Nanobody variants against a Rieske 2Fe-2S domain-containing protein

Target sequence: MAQWYRVASVGDVGEGAAIAVKAGFAQIALYKSSGQFYAIDGVCAHKGGPMGEGFVQDGCATCPWHGWQYDLQTGACATTPGVKLKSYAVKVEGNEVFVEV

Starting nanobody, numbered sequentially like the target: QVQLVESGGGLVQAGGSLRLSCAASGITLSIPTVGWYRQAPGKERELVAGITSRSDIRYYADSVKGRFTISRDNAKNTVYLQMNSLKPEDTAVYYCAAKVTLDGYSEYWGQGTQVTVSS

A model of the two together, with the target as the first chain:
Amino acid sequence: MAQWYRVASVGDVGEGAAIAVKAGFAQIALYKSSGQFYAIDGVCAHKGGPMGEGFVQDGCATCPWHGWQYDLQTGACATTPGVKLKSYAVKVEGNEVFVEV
Amino acid sequence: QVQLVESGGGLVQAGGSLRLSCAASGITLSIPTVGWYRQAPGKERELVAGITSRSDIRYYADSVKGRFTISRDNAKNTVYLQMNSLKPEDTAVYYCAAKVTLDGYSEYWGQGTQVTVSS
């Protein structure tokens, strides 16, 4: 069953930055880019790098280990076509950020 | 105890340079991703520059590209931010932070150092 989880306050993530959050059992990287929040799987498909330790670069989530990049909106890997991380719906209510898992 | 201590802030005229240092104890900065953040009065905290642990990938906000350089000195357990061609809009409190995802997620933040750029 899909559920909304409160994962952060709006101020916890700076522009261009990422944090690692949990929603139930899901490990998620939460990003802020152009004032909007995005959530994708927190584990890089390449070698398992921690996506939440990475950065936003050119509209993509960047893994800190080997620089693999994933589209923030879709999770599609720009570095290796055909690879994708799951993306998650995000909503903001007041000062709180929620992710649907 | 993990401690991050920023230094090197101050007052500088536009066009000038400053180098910020983030010295760490209780954590080895070669392992985590380290970022420099800034917050001006009434503004949200923003990531200015970052350096990754394994591939030495460097991130810069568009507003600072070509002017700021992040680097790491593992022997001194210190991360630096070289800030050149400073502008009044660079005025902010600058913080270093380390993010660790081993066995969960932890953030370690310094106390911040003020940078003021006068015109």

All structures and binding effects here are computed rather than measured, and may be mistaken.

Mutant 1. The I51H variant is a worse predicted binder than the template, initially the starting nanobody. In CDR2, I51 only grazes target F55, and the mutant cannot be placed reliably. So little contact explains little, though polar histidine may disturb the nanobody's own packing.

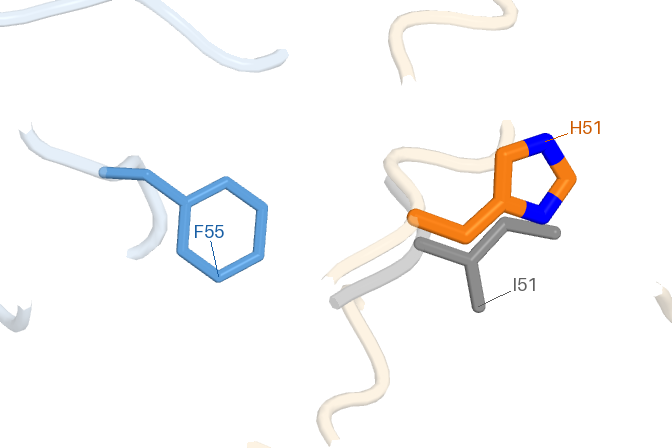
I51H near target F55, with the old side chain gray, the new one orange and target residues blue. Throughout, dashed lines are the polar contacts of just the one model drawn; the text goes by what most predictions agree on, which may be fewer bonds.

Mutant 2. With T52L, the binder is a weaker predicted hit than the template. In CDR2, T52 rests against target P64 and hydrogen-bonds to its backbone. The mutant's pose is uncertain, plausibly because leucine is larger and its side chain cannot make that bond.

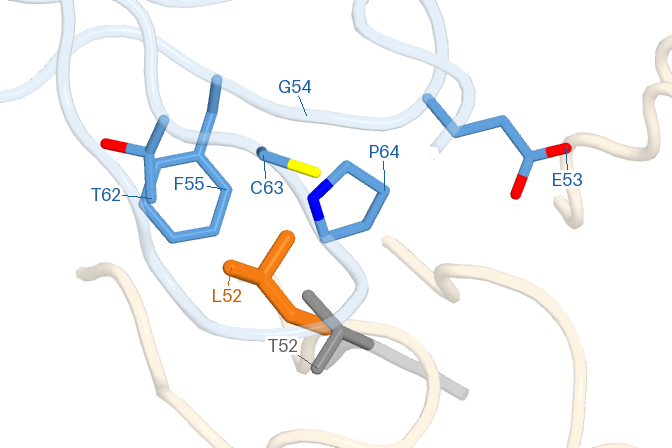
T52L with target E53, F55 and P64.

Mutant 3. E107N is predicted to roughly preserve affinity. Either side chain at this CDR3 position just brushes target I19, suggesting that the charge matters little. Binder Y105 trades packing on target I19 for K22. The template is retained.

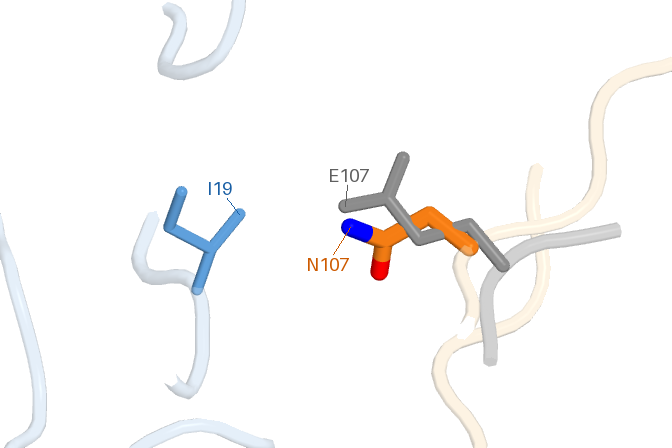
E107N beside target I19.

Mutant 4. Together, G50P and Y59V sharply reduce predicted affinity. In CDR2, G50 skims target F55, while Y59 lies against the target strand at F55 and V56. No dependable pose emerges. Valine may cover too little of this hydrophobic patch, or proline may strain the backbone.

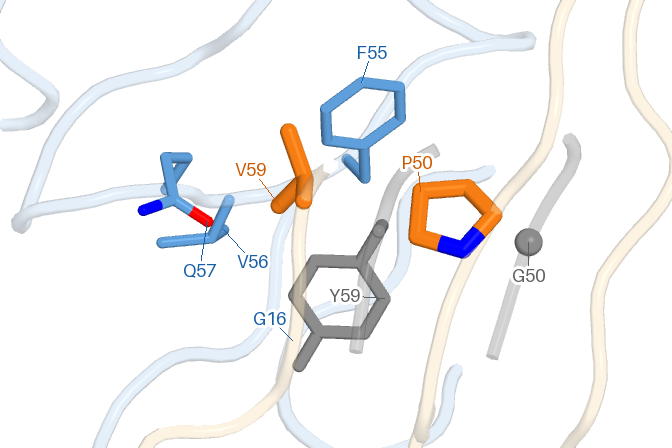
G50P and Y59V with target F55, V56 and Q57.

Mutant 5. Bearing T33S and S55D, the binder is expected to bind less strongly. In CDR1, T33 packs against target E53 and F55 and hydrogen-bonds to the E53 backbone; in CDR2, S55 bonds to the backbone of target P64 and W65. The mutant's placement is unresolved. Either the lost methyl group or a negative charge near backbone carbonyls could be responsible.

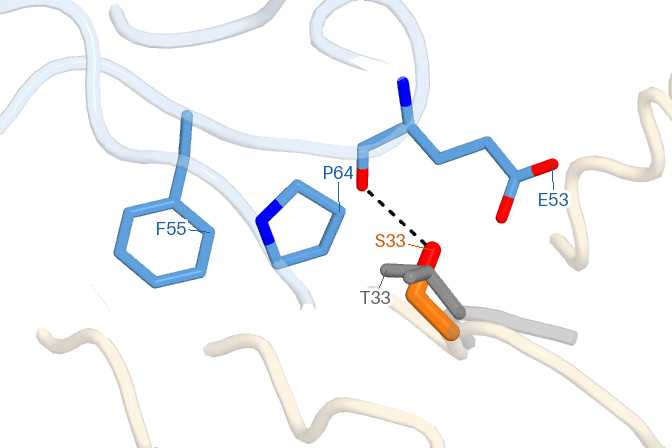
T33S with target E53, F55 and P64.

Mutant 6. The I57V, Y59K, K99R, V100A variant is a much worse predicted binder. In the template, CDR2 residues I57 and Y59 cover target G67, F55 and V56. In CDR3, K99 hydrogen-bonds to the target A18 backbone and V100 grazes target E53. The mutant has no reliable pose. Replacing an aromatic ring with lysine on a hydrophobic patch is one possible cause among several.

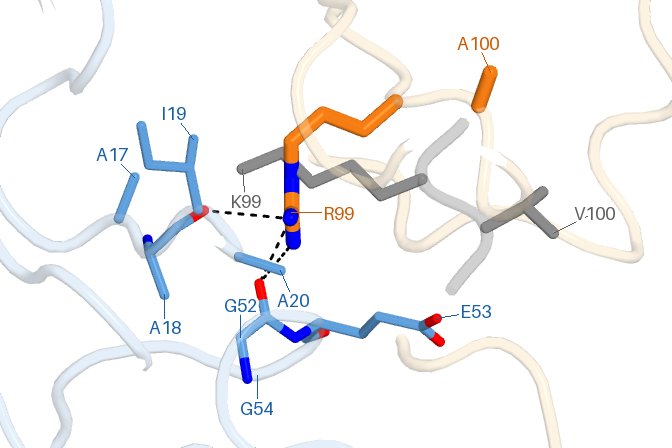
K99R and V100A with target A18, I19 and E53.

Mutant 7. With S55Y and K99Y, the binder is a far weaker predicted hit. Both original residues hydrogen-bond to target backbone, S55 at P64 and W65, and K99 at A18. The complex becomes uncertain, perhaps because a bulky ring fits poorly at one site or both.

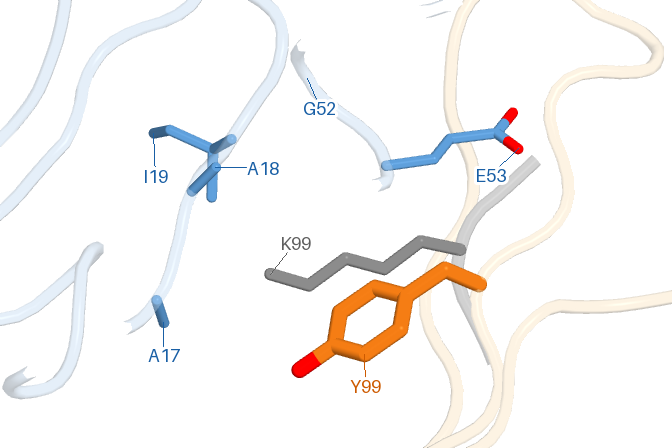
K99Y with target A18, I19 and E53.

Mutant 8. The combination T52R, Y59L, K99R and E107K is predicted to lower affinity greatly. It alters the binder's contacts with target P64, F55, V56 and A18, plus a marginal one with I19, and leaves no trustworthy pose. Arginine may be too long for the tight site at position 52, but no change is isolated.

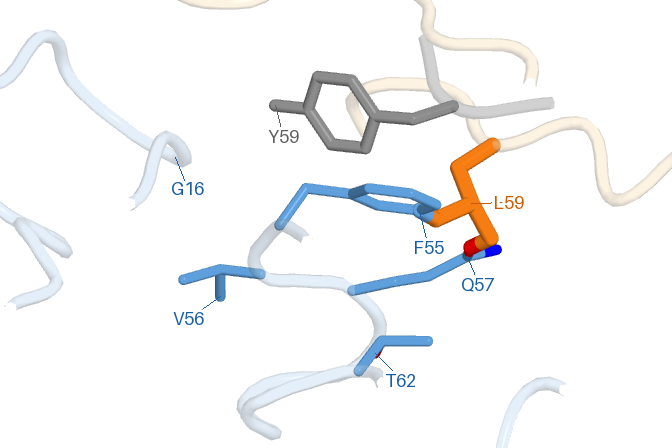
Y59L with target F55, V56 and Q57.

Mutant 9. T33R with R54I strongly reduces predicted affinity. T33 sits against target E53 and F55, and R54 of CDR2 leans on target W65. The mutant is not placed with confidence. Although arginine at 33 could complement the target glutamate, it may not fit, and isoleucine at 54 may lose the tryptophan contact.

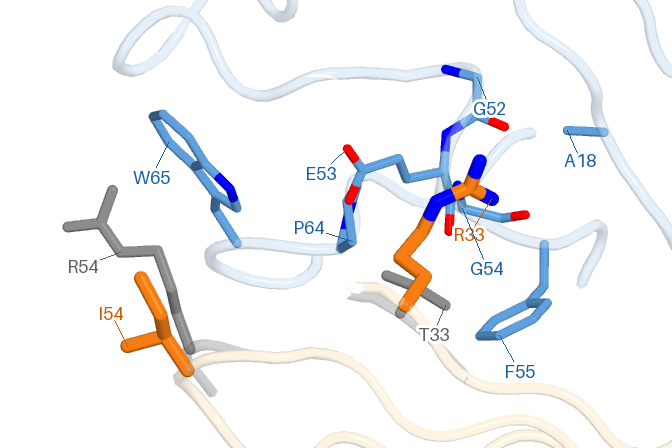
T33R and R54I overlaid on the template's pose, with target E53, F55 and W65.

Mutant 10. Bearing T52N and S55G, the binder is expected to bind more strongly, and becomes the template. N52 keeps threonine's packing and backbone hydrogen bond at target P64, whereas G55 gives up serine's bonds. Binder I57 gains contact with target H66, while T33 loses its bond to the target E53 backbone and R54 its packing on target W65. The contacts do not readily explain the gain; glycine may ease the CDR2 turn while asparagine maintains the anchor.

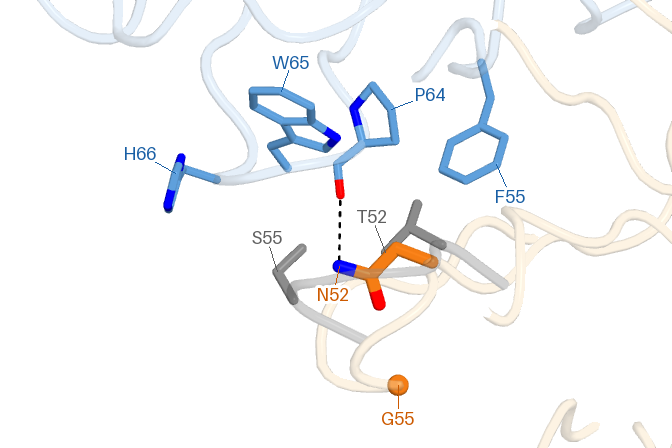
T52N and S55G with target P64, W65 and H66.

Mutant 11. The N52T, R58P, D103G, S106K variant is a much worse predicted binder than the new template. N52 bonds to target P64, R58 in CDR2 hardly reaches target Q57, and D103 and S106 in CDR3 make no lasting contact. No reliable pose results. Threonine has already served at 52, so proline distorting CDR2 is a plausible, unproven cause.

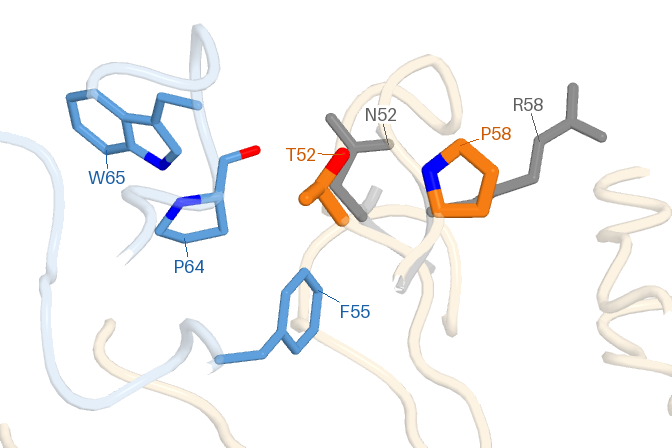
N52T and R58P overlaid on the template's pose, with target F55, P64 and W65.

Mutant 12. With N52E, R54I, R58K and T101I, the binder is a far weaker predicted hit. In the template, N52 and R54 hydrogen-bond to the backbone of target P64 and W65, respectively, and R58 is peripheral. T101 in CDR3 packs against target P50 and E53 and hydrogen-bonds to the latter. The mutant's pose is doubtful, possibly because glutamate at 52 and isoleucine at 101 are poor replacements for side-chain hydrogen-bond donors.

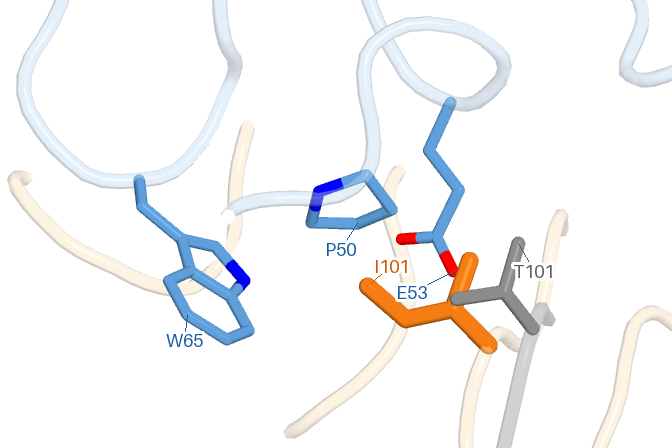
T101I overlaid on the template's pose, with target P50, E53 and W65.

Mutant 13. N52V with Y105F is predicted to lower affinity greatly, and the complex is unresolved. Y105 in CDR3 lies on the target strand at I19 and A20, which phenylalanine could in principle also cover. Valine's side chain cannot bond to target P64, so, as with T52L, position 52 is the likelier cause.

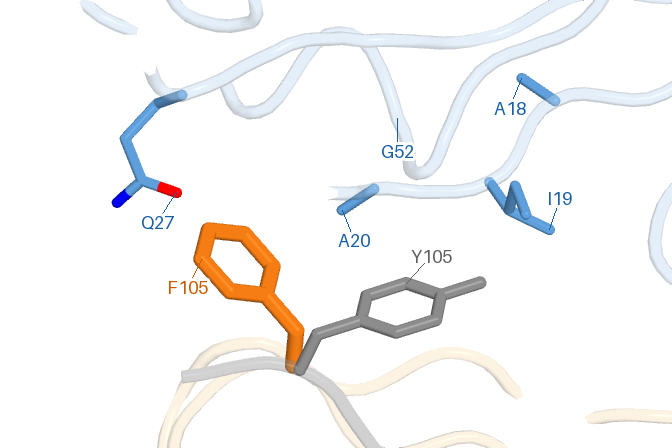
Y105F with target I19 and A20.

Mutant 14. Together, L29F, V34M, I57V and S106K enhance predicted affinity, and all are carried forward. V57 touches target H66 and G67, where isoleucine touched only H66. In CDR1, M34 newly grazes target F55, while positions 29 and 106 still make no persistent contact. A closer fit may contribute, but credit cannot be assigned. I57V and S106K also appear in mutants 6 and 11, respectively, suggesting that those losses arise from other changes.

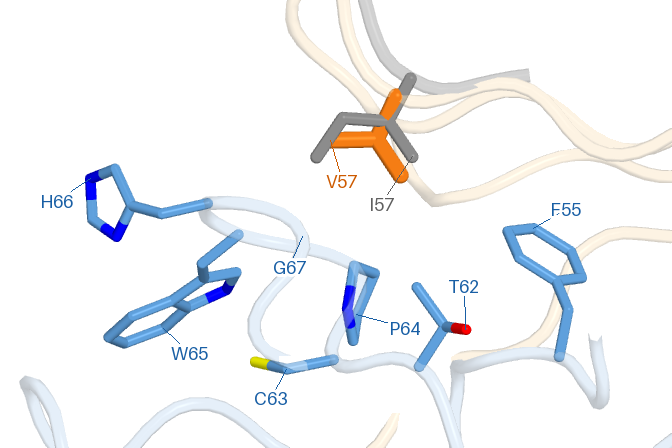
I57V with target P64, H66 and G67.

Mutant 15. Bearing Y59W, the binder is expected to bind far less strongly. Y59 now spans target F55, V56 and Q57, and the mutant has no dependable pose. Tryptophan may be too large. Since valine, lysine and leucine here also accompany large losses, the site seems to suit tyrosine's particular shape.

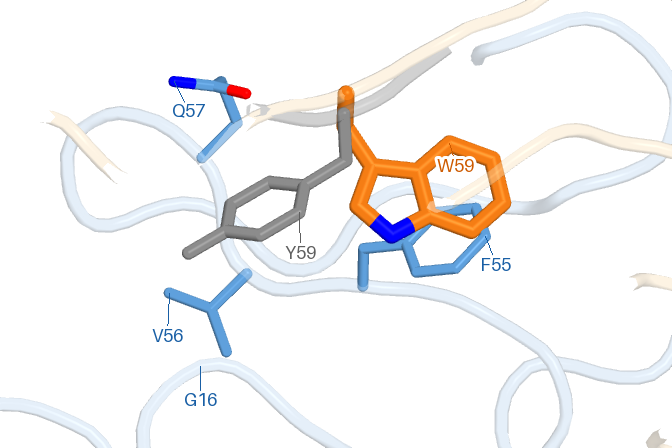
Y59W overlaid on the template's pose, with target F55, V56 and Q57.

Mutant 16. The P32A variant is a better predicted binder and becomes the template. Neither residue at this CDR1 position makes sustained target contact. Neighboring T33 gains a hydrogen bond to target E53, while binder T101 loses its packing there. Removing proline may free the loop to position T33 more favorably.

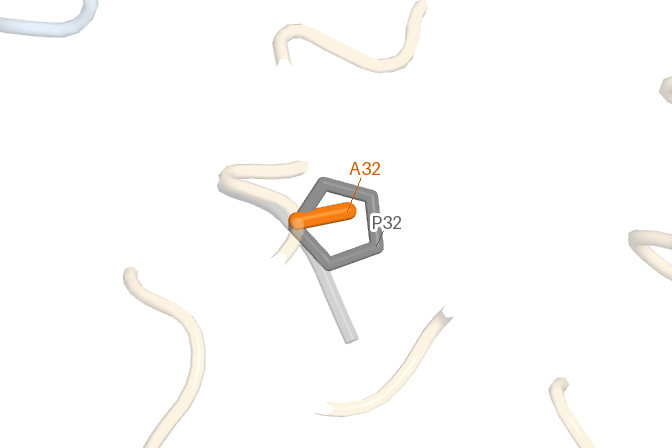
P32A, with no target residue close enough to be drawn.

Mutant 17. With R58Q, the binder is a predicted hit comparable to the template, which is retained. Arginine's marginal contact with target Q57 disappears with glutamine, suggesting that it contributes little.

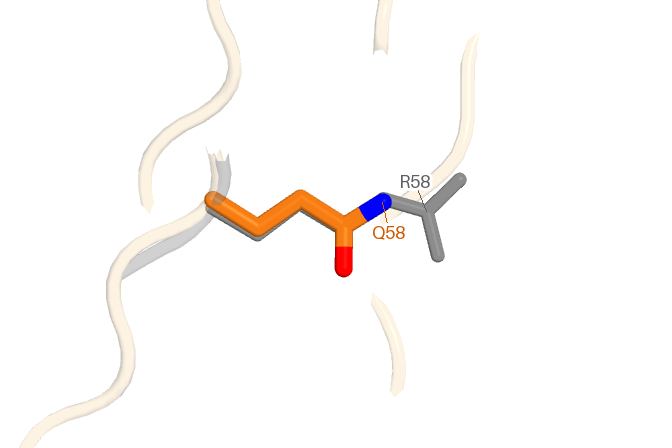
R58Q, with no target residue near enough to be shown.

The best design is mutant 16, carrying L29F, P32A, V34M, T52N, S55G, I57V and S106K. It is predicted to bind far better than the starting nanobody, with moderate confidence in the modelled interface.

Final sequence: QVQLVESGGGLVQAGGSLRLSCAASGITFSIATMGWYRQAPGKERELVAGINSRGDVRYYADSVKGRFTISRDNAKNTVYLQMNSLKPEDTAVYYCAAKVTLDGYKEYWGQGTQVTVSS

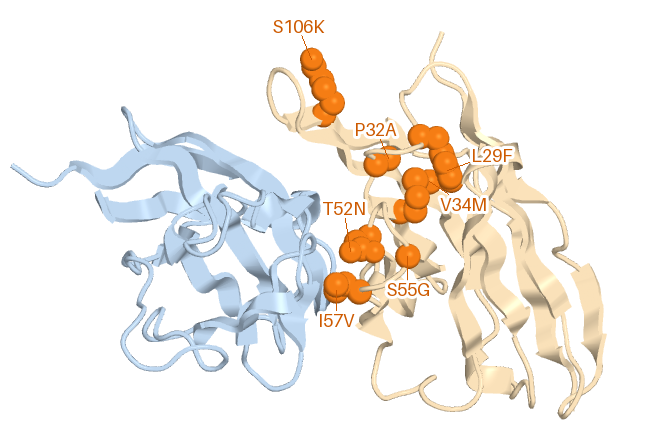
The final complex, with the target pale blue, the binder pale orange and side chains that differ from the start as orange spheres.

The predictions favor a small polar side chain at binder position 52, asparagine or threonine, to hydrogen-bond to the target backbone at P64, and tyrosine at 59 across target F55 to Q57. Threonines at binder 33 and 101 bond to target E53 while packing on F55 and P50, respectively. Binder K99 bonds to the target A18 backbone, Y105 covers target I19 and A20, and V57 meets target H66 and G67. These last five positions are only ever changed in combination, so their individual requirements are less certain.

The binder framework also contributes, although it is never varied. E44 forms a salt bridge with target K32, R45 and L47 pair with the target E15 backbone, and Y37 and L47 pack around target A17. Binder D62 lies near target D58, a potentially unfavorable pairing of like charges.

The predictions favor keeping these anchors and adjusting their surroundings, as with alanine at 32 and, alongside N52, glycine at 55. Glutamine at 58 and asparagine at 107 are tolerated. They disfavor histidine at 51, hydrophobic or long charged side chains at 52, every replacement tried for Y59, and combinations that alter several anchors at once.